The target, an NADP-dependent oxidoreductase domain-containing protein from Hypocreomycetidae, or possibly one domain of it: MASNTVAPIPRLIYGTAWKKAQTAPLVVSALSAGFRGLDTAASHHYYEEGVGVGLRTWLTQNPKTIPRSSLYLQTKFSPAPSELPIPDQVHEQVATSFKRLSVSKSLFRETVAESADAAKEPATAEDEFYLDCVLLHSPFREHEDTLLAWRALESYVPHRIRTIGISNVDLEELQALCKDAAVKPVVVQNRLNPKEAYNTPVRVFCRERGINFQSFWTLTANPGIVKSELVGGIAAAVGVGNEVAMYGLVLGLGGVSVLDGTTNESRMKGDLEGVEKVTAWAAGEGSALWEQSLEAFKLILRETK

The starting design, a 76-residue minibinder: EFKNMSVEELEELFKKLIEEIDELRENSDDGDDDNEDEIQKLKEMAYDLFIFLFRQVSSGGEEYRKLLEKIYKFLE

Computed backbone of the complex, before any changes:
């Protein structure tokens, strides 16, 4: 376990969808602001190669500054317009993702534990590039096809892919996957939006099973909640923007991470610092208001006690 | 309903959604919330189409596979 332990899943993960030619420079900016989680995908509304370029650029400019274990690198297998059998499609995309995202180990800082472990590592332990997580971008229509893709991903776990997960999944599909999978999902990445009841049944199931729920479109699908008196009350009490207060509430649900895709560099740092302010305030002088606010927030998201 | 549309109609819808998103982004100032709400609605529809196609490509017939291929080529 310890030799293949996945880095802790960051509370804020930098989302890279729809960034086109700006993908690489925005990844550089996000890493400079302090992001240590990156989310991308094989599908064409991402520029996965650009994420790799940005990551390598930042590490070349900042060599030996962070250990590899401090980064959380996540991509997705996206069903493709291919006649190949599903397992072959998975292997082809994973190989491509490794090429696009690969980074030399030499650019990372070595820790004292890593130096000692390297001296004790068995001869078969390799210093190959690895991904922290690969998500199945969506289940297929048929559960059996979903399992074909899932079992292909399982073959990489825990070596070159440390964990696997799924996105755009409903509760019935997730339950069936959990029942039949040999390697259980560690992550579910779904929308936080009213049309899908904020995916609350899926999130609650995840919390009960220790699965990290990664929320996306957290702000942009919820403008009314972001502008609400509930969120504004936290924002005013802490001295942060409503967007940061919303992130704080979502993180406070427990077992949740948030995808943050801001293209505004000042917001990148502000979001990271601001959620820490909310957390500290909630644990200290703000605890009473926080507890009341979080209970109200759960009701807005249709979570019952 | 996507399943009630021809693949030609779906292809045209996707291209229109992407073009409108790009146009709104090109005309948007930082902090322009009106355009961001409209962009979000368009993104949701485009993404819903992606998820529909992802679910269909192994069992929904060759026409959906070819549509996803055309969409990917358009985004290149």
């Amino acid at each position: 376990m310890a030799s293949n332990t996945v880095a802790p899943i960051p509370r804020l993960i930098y989302g890279t969808a729809w960034k086109k030619a700006q993908t690489a420079p925005l990844v550089v900016s996000a890493l400079s602001a302090g992001f240590r989680g990156l989310d991308t995908a094989a599908s064409h509304h991402y520029y996965e190669e650009g994420v790799g370029v940005g990551l390598r650029t930042w590490l070349t400019q900042n060599p030996k500054t962070i250990p590899r274990s401090s980064l959380y690198l996540q991509t997705k297998f996206s069903p493709a317009p291919s006649e190949l059998p599903i397992p072959d499609q998975v292997h082809e995309q994973v190989a491509t993702s490794f090429k696009r995202l690969s980074v030399s180990k030499s650019l990372f800082r070595e820790t004292v534990a890593e130096s000692a472990d390297a001296a004790k590592e068995p001869a078969t332990a390799e210093d190959e590039f690895y991904l922290d997580c690969v998500l199945l971008h969506s289940p297929f229509r048929e559960h059996e096809d979903t399992l074909l893709a899932w079992r292909a991903l399982e073959s990489y776990v825990p070596h070159r892919i440390r964990t696997i997960g799924i996105s755009n999944v409903d509760l019935e599909e997730l339950q069936a996957l959990c029942k039949d999978a040999a390697v259980k999902p560690v992550v579910v990445q779904n929308r936080l939006n009213p049309k899908e009841a904020y995916n609350t049944p899926v999130r609650v199931f995840c919390r009960e099973r220790g699965i990290n729920f990664q929320s996306f479109w957290t702000l942009t699908a919820n403008p009314g909640i972001v502008k609400s008196e509930l969120v504004g009350g936290i924002a005013a009490a802490v001295g942060v923007g409503n967007e940061v207060a919303m992130y704080g509430l979502v993180l406070g649900l427990g077992g949740v991470s948030v995808l943050d895709g801001t293209t505004n560099e000042s917001r990148m740092k502000g979001d990271l610092e601001g959620v820490e302010k909310v957390t500290a305030w909630a644990a200290g002088e703000g605890s009473a208001l926080w507890e009341q606010s979080l209970e109200a927030f759960k009701l807005i998201l249709r979570e019952t006690k | 309903e996507f399943k009630n549309m021809s693949v030609e109609e779906l292809e045209e819808l996707f291209k229109k959604l992407i073009e409108e998103i790009d146009e709104l982004r090109e005309n948007s100032d930082d902090g322009d919330d009106d355009n961001e709400d409209e962009i979000q609605k368009l993104k949701e529809m485009a993404y819903d189409l992606f998820i529909f196609l992802f679910r269909q490509v192994s069992s929904g017939g060759e026409e959906y596979r070819k549509l996803l291929e055309k969409i990917y080529k358009f985004l290149e």

The site is mostly loops. The binder's second helix runs past the target's Trp217, Trp18, His45 and His137 toward Arg141, while its third lies against His44 and Pro81. Every structure and outcome here is a model's prediction, unchecked by experiment. Edited residues belong to the binder, the residues they touch belong to the target, and each mutant is compared with the parent, the best design so far.

We begin with E44M/F50V. Glu44 rests against Trp217, and Phe50 against Trp18 and His45. Predicted affinity is higher, and this becomes the parent. Met44 extends to Thr220 and Ala221, while Val50 only grazes the target. A flexible, nonpolar chain plausibly suits the Trp217 patch, though either edit could be responsible.

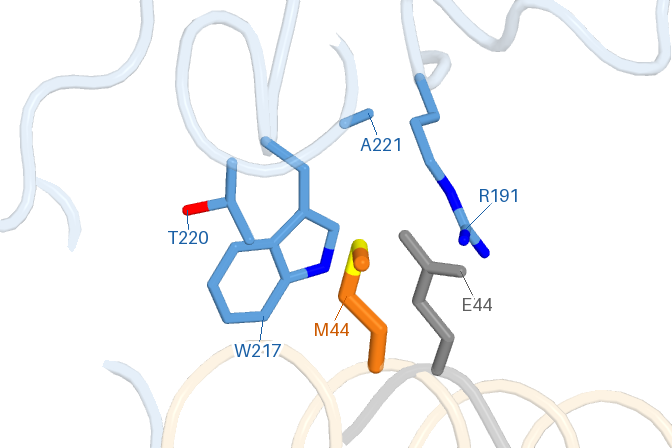
E44M near the target's Trp217, Thr220 and Ala221, with the old side chain gray, the new one orange and target residues blue. The close-ups each come from a single predicted structure, whose polar contacts are dashed; the description keeps to bonds found in a majority of the models.

Next comes Y47H/Y72K. Tyr47 contacts His45 and Phe216 and hydrogen-bonds to Asn168; Tyr72 lies against Ser43, His44 and Pro81. Predicted affinity is essentially unchanged, so the parent stays. His47 meets Phe216 and Trp217, and Lys72 keeps only His44, suggesting that neither tyrosine is essential.

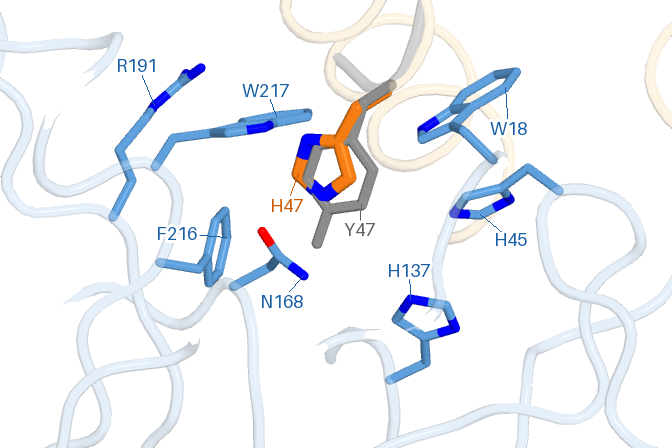
Y47H with the target's His45, Asn168, Phe216 and Trp217.

In F54R/L75M, we replace a phenylalanine nestled against Ser78, Pro79, His137 and Ser138, and a leucine touching Trp18, His44 and His45. The mutant is much less likely to bind, by the model. Arg54 hydrogen-bonds to His137 and Ser138, and Met75 loses His44. Those bonds may not repay the cost of partly burying a charge.

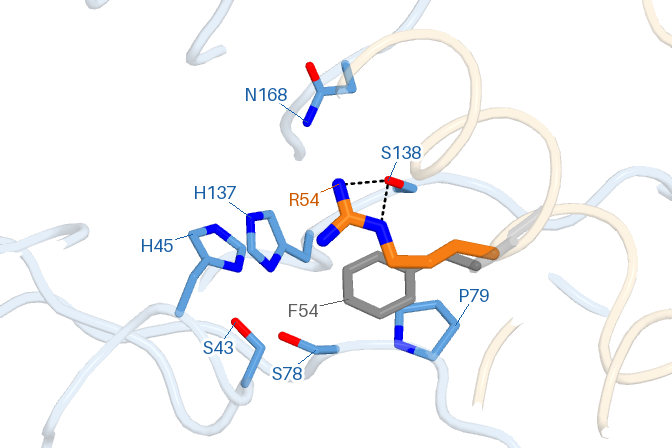
F54R among the target's Ser78, Pro79, His137 and Ser138.

Now take A46G/Q56R/E69P/Y72R. Ala46 touches Trp18, Gln56 hydrogen-bonds to Arg141, Glu69 contacts Pro81, and Tyr72 sits by Ser43 and His44. The combination is predicted to diminish binding sharply. Arg56 finds no stable partner, and Arg72 approaches the like-charged Arg100. Glycine and proline may also destabilize their helices.

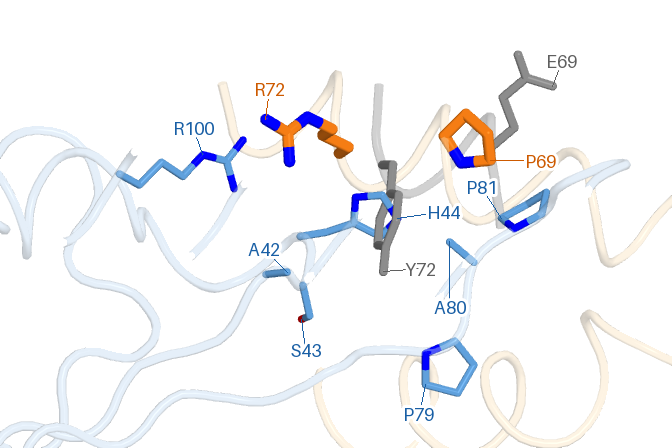
Y72R and E69P near the target's His44, Pro81 and Arg100.

I51M/F54K/L68F/L75K alters Ile51, against Ser138 and Asn168; Phe54, by Pro79 and His137; Leu68, on Ala80 and Pro81; and Leu75, by Trp18, His44 and His45. Predicted affinity is far lower. Phe68 keeps its partners, but Met51 loses Ser138, Lys54 loses Ser78 and His137, and Lys75 merely brushes His44. Again, positive charge at 54 is a suspect.

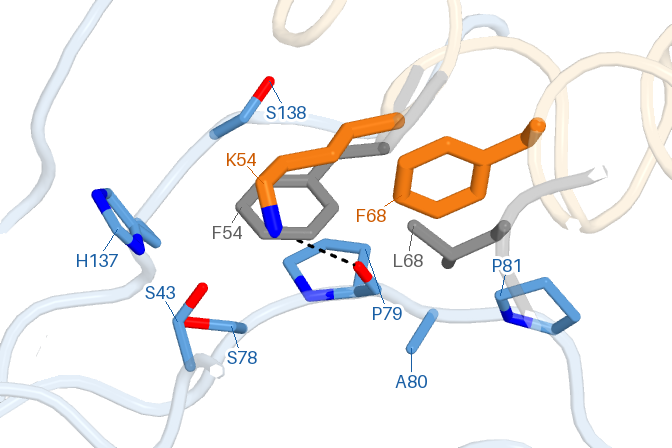
F54K and L68F beside the target's Pro79, Ala80, Pro81 and His137.

Consider Q40T/K43R/G60V/L75Y. Gln40 contacts Trp217 and Thr220, Lys43 both tryptophans, Gly60 just grazes Arg141, and Leu75 meets Trp18, His44 and His45. These edits are expected to reduce affinity greatly. Thr40 loses Trp217, Arg43 loses Trp18, and Tyr75 loses His45. Poorer coverage of these rings may explain it, although Val60 could also strain its loop.

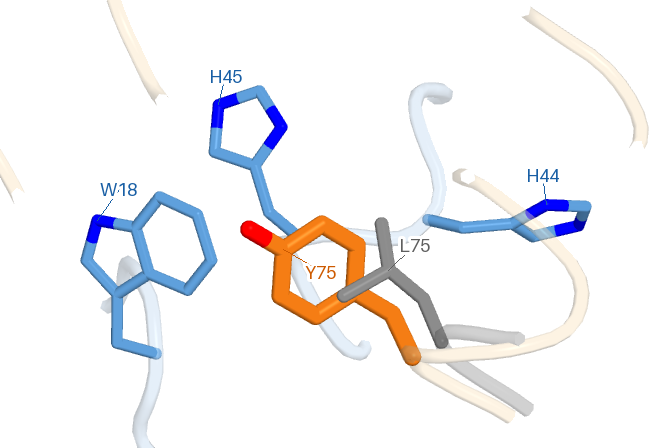
L75Y with the target's Trp18, His44 and His45.

L68K/L75R changes the leucine on Ala80 and Pro81 and the one beside Trp18, His44 and His45. Binding becomes far less likely, by the model. Neither new side chain holds a steady contact, so the third helix has probably lost its nonpolar footing.

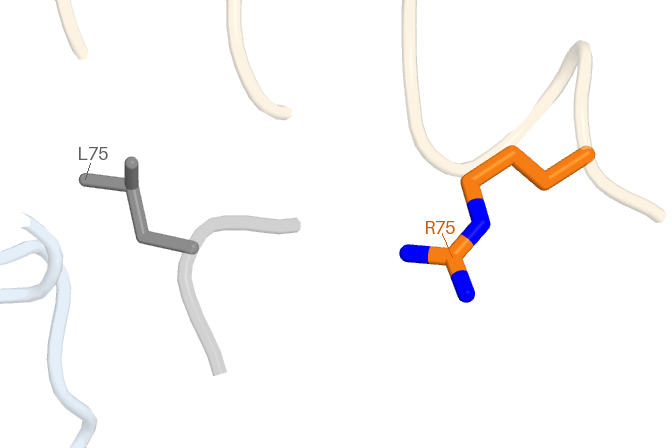
L75R, with the old binder overlaid on the new pose and no target residue near enough to draw.

We turn to K43Q/Y47E/F54M/Y72I. Lys43 touches both tryptophans, Tyr47 meets His45, Asn168 and Phe216, Phe54 sits by Pro79 and His137, and Tyr72 by Ser43 and His44. This set is predicted to boost binding and becomes the parent. Glu47 lies against Trp18 and Trp217 and hydrogen-bonds to His45 and Trp217, whose ring NH groups can suit a carboxylate. Gln43 retains both tryptophans, Met54 keeps most of phenylalanine's partners without adding charge, and Ile72 keeps His44. No edit can be credited alone.

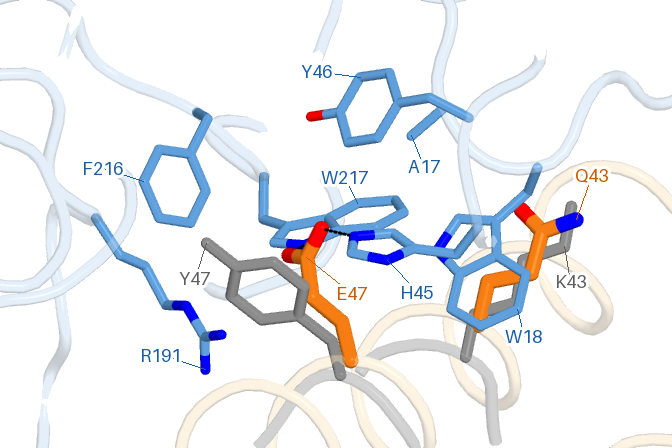
Y47E and K43Q among the target's Trp18, His45 and Trp217.

From this parent comes D22N/A46G/E47L/R65K. Asp22 forms a salt bridge with Lys20, Ala46 touches Trp18, Glu47 bonds to His45 and Trp217, and Arg65 skims Pro81. Predicted affinity is lower. The salt bridge disappears, Gly46 hardly reaches Trp18, and Leu47 contacts His45, Phe216 and Trp217 without hydrogen bonds. The lost polar pairings are a plausible cause.

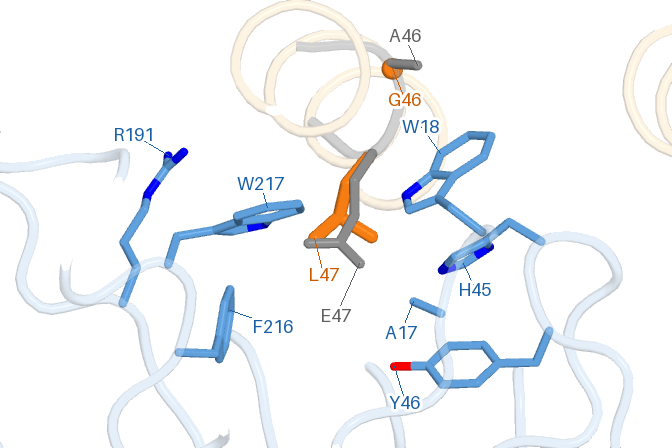
E47L and A46G near the target's Trp18, His45 and Trp217.

In E36Q/K41Y/L68K/E76R, the outgoing Glu36 hydrogen-bonds to Thr262 and Thr263 and pairs with Arg267. Lys41 touches Thr220, Leu68 touches Pro81, and Glu76 touches His44. The mutant is less likely to bind, by the model. Gln36 and Tyr41 make only glancing contact and Arg76 nothing steady, while Lys68 still reaches Pro81. Several losses around the rim may add up.

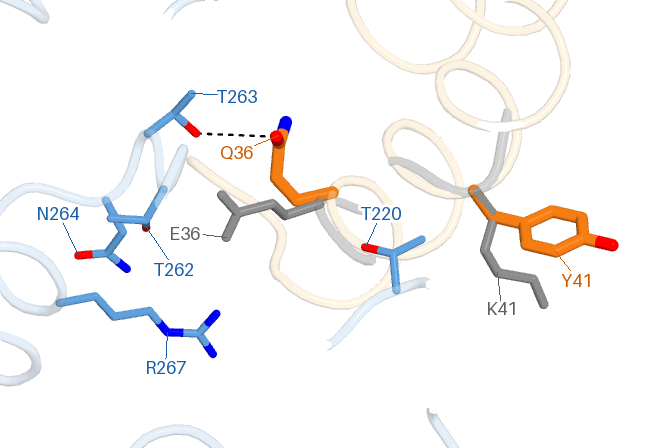
E36Q and K41Y by the target's Thr220, Thr262, Thr263 and Arg267.

Next is D33N/M44G/E47L/E69M. Asp33 hydrogen-bonds to Asn264, Met44 spans Arg191, Trp217, Thr220 and Ala221, Glu47 bonds to His45 and Trp217, and Glu69 contacts Pro81. We expect this to reduce affinity. Met69 keeps Pro81, but Asn33 lets go, Gly44 leaves its patch mostly bare, and Leu47 touches only His45 and Phe216. The weakened hold on Trp217 probably matters.

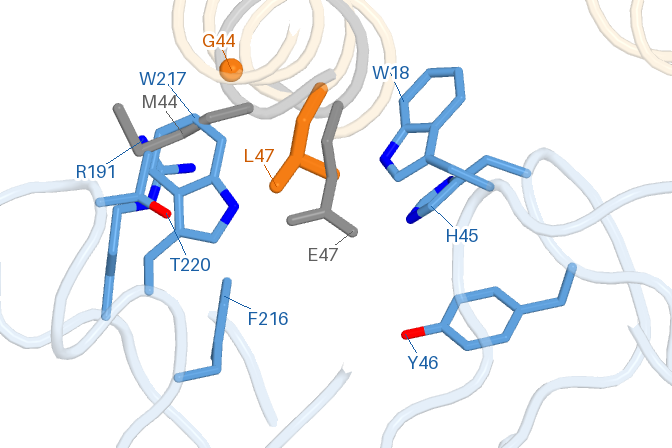
E47L and M44G with the target's His45, Phe216 and Trp217.

E36M/E47S/I72E/E76R replaces the glutamate paired with Arg267, the glutamate bonded to His45 and Trp217, and two residues touching His44. Predicted affinity hardly moves, and the parent stays. Met36 gives up the polar network, but Ser47 hydrogen-bonds to Trp18, Glu72 bonds to Ser43 and His44, and Arg76 keeps His44. The new bonds may offset those lost.

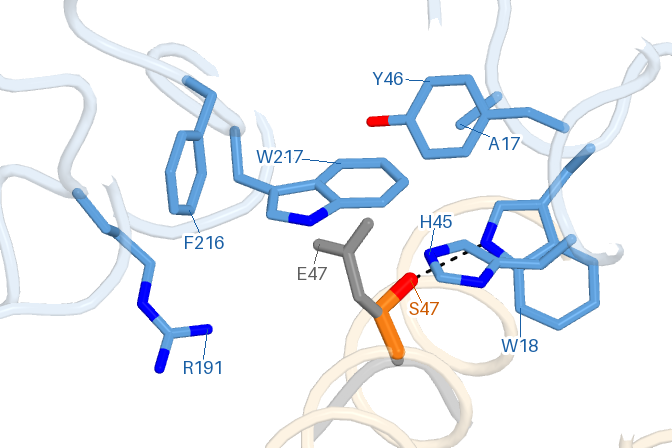
E47S among the target's Trp18, His45 and Trp217.

With D33H/E36Q/Q40L/E76R, we change Asp33, bonded to Asn264; Glu36, paired with Arg267; Gln40, against Trp217 and bonded to Thr220; and Glu76, on His44. The mutant is about as likely to bind as the parent, by the model. Leu40 keeps Trp217 and Arg76 keeps His44, while the polar links of 33, 36 and 40 vanish. They appear dispensable, which shifts suspicion for the E36Q/K41Y/L68K/E76R result toward Tyr41 or Lys68.

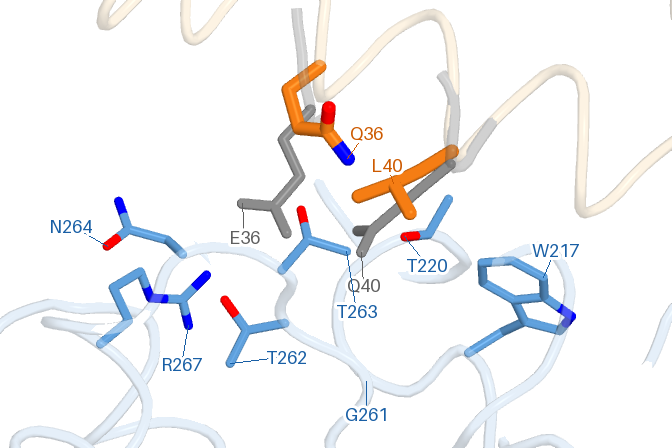
E36Q and Q40L near the target's Trp217, Thr220, Thr263 and Arg267.

S59A/L75M edits a serine that grazes Arg141 and Glu142 and the leucine against His44 and His45. No real change in binding is predicted. Ala59 hydrogen-bonds to Arg141 through its backbone, and Met75 keeps both histidines and adds Trp18. Methionine seems an adequate substitute, pointing to Arg54 as the likelier problem in F54R/L75M.

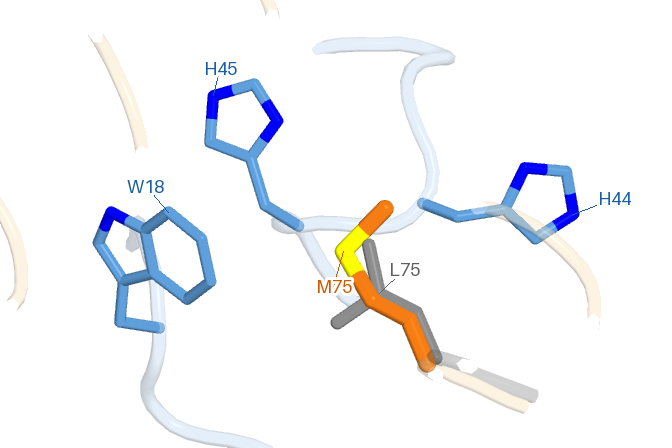
L75M with the target's Trp18, His44 and His45.

Now consider E47P/R55E/E69M/E76D. Glu47 bonds to His45 and Trp217, while Arg55 touches Pro139, hydrogen-bonds to the backbones of Arg141 and Asn168, and forms a salt bridge with Glu173. Glu69 and Glu76 contact Pro81 and His44. Predicted affinity is drastically lower. The model cannot place this binder reliably, so there are no contacts to interpret. Proline may disrupt the second helix, and Glu55 could repel Glu173.

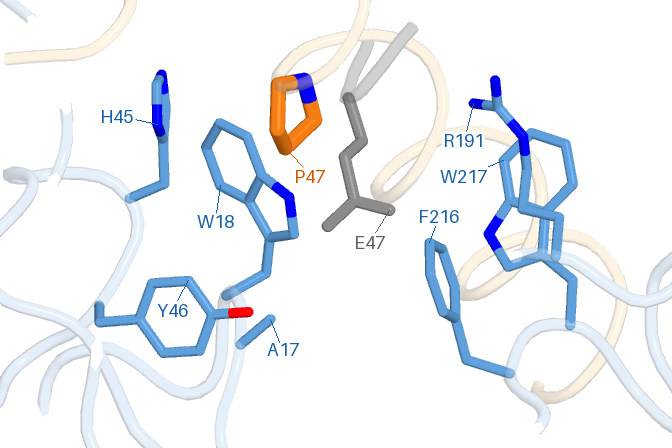
E47P with the target's Trp18, His45 and Trp217.

In D33V/M44F/E47F/V50A, we exchange Asp33, bonded to Asn264; Met44, on the Trp217 patch; Glu47, between the tryptophans; and Val50, skimming Ser43 and His45. This is predicted to diminish binding severely. Val33 and Ala50 make no lasting contact, Phe44 loses Arg191, and Phe47 meets Arg191, Phe216 and Trp217 without hydrogen bonds. Tyrosine was accommodated at 47, so ring size alone is an unlikely cause; lost polarity or crowding with Phe44 could be.

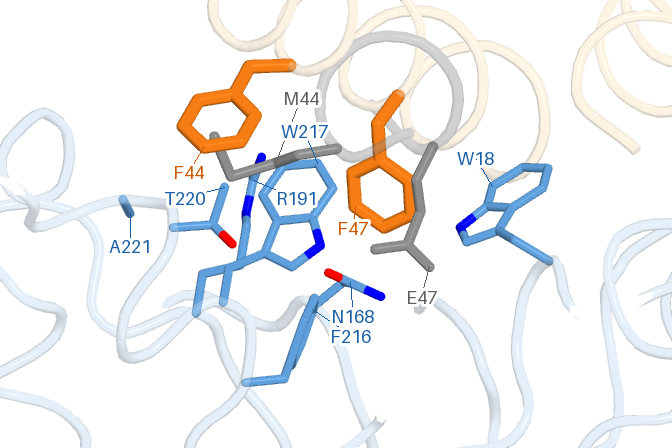
E47F and M44F around the target's Arg191, Phe216 and Trp217.

In S58T/L75M, the outgoing Ser58 touches Phe140 and hydrogen-bonds to Asp145, and Leu75 contacts His44 and His45. Predicted affinity stays about level. Thr58 preserves both interactions, presumably because it retains a hydroxyl, and Met75 again adds Trp18 with no evident benefit.

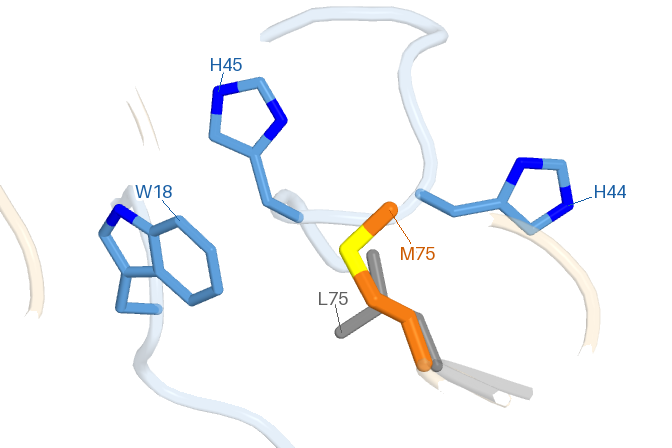
L75M beside the target's Trp18, His44 and His45.

The best design overall therefore carries E44M/F50V and K43Q/Y47E/F54M/Y72I. Its modelled interface is confident, and it is more likely to bind than the starting design, by the model.

Its sequence: EFKNMSVEELEELFKKLIEEIDELRENSDDGDDDNEDEIQKLQMMAEDLVIFLMRQVSSGGEEYRKLLEKIIKFLE

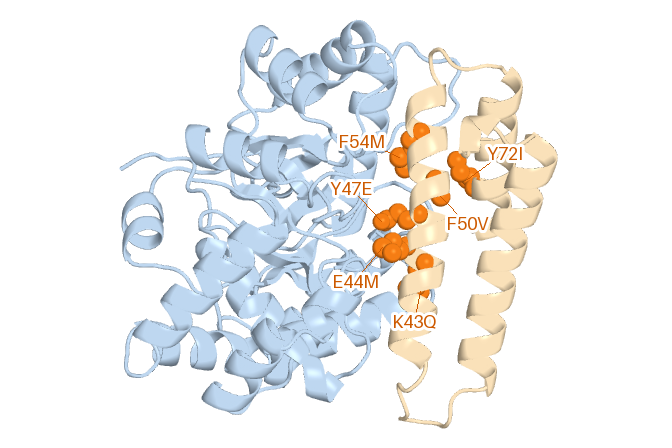
The final complex, with the target pale blue, the binder pale orange and side chains that differ from the start as orange spheres.

So what does this target want? The predictions, all from combined edits, favor a second helix that covers the target's Trp18 and Trp217, with methionine at binder position 44 and a side chain able to hydrogen-bond at 47, glutamate in the best design. They favor uncharged bulk at 54, methionine or phenylalanine, against Pro79 and His137. Arg55 is worth keeping opposite Glu173, as is a small hydroxyl-bearing residue at 58 for Asp145. On the third helix, they favor leucine at 68 and leucine or methionine at 75, while 33, 36, 72 and 76 are more forgiving. They argue against positive charge at 54, 68 or 75, purely nonpolar residues at 47, and glycine or proline within the contacting helices.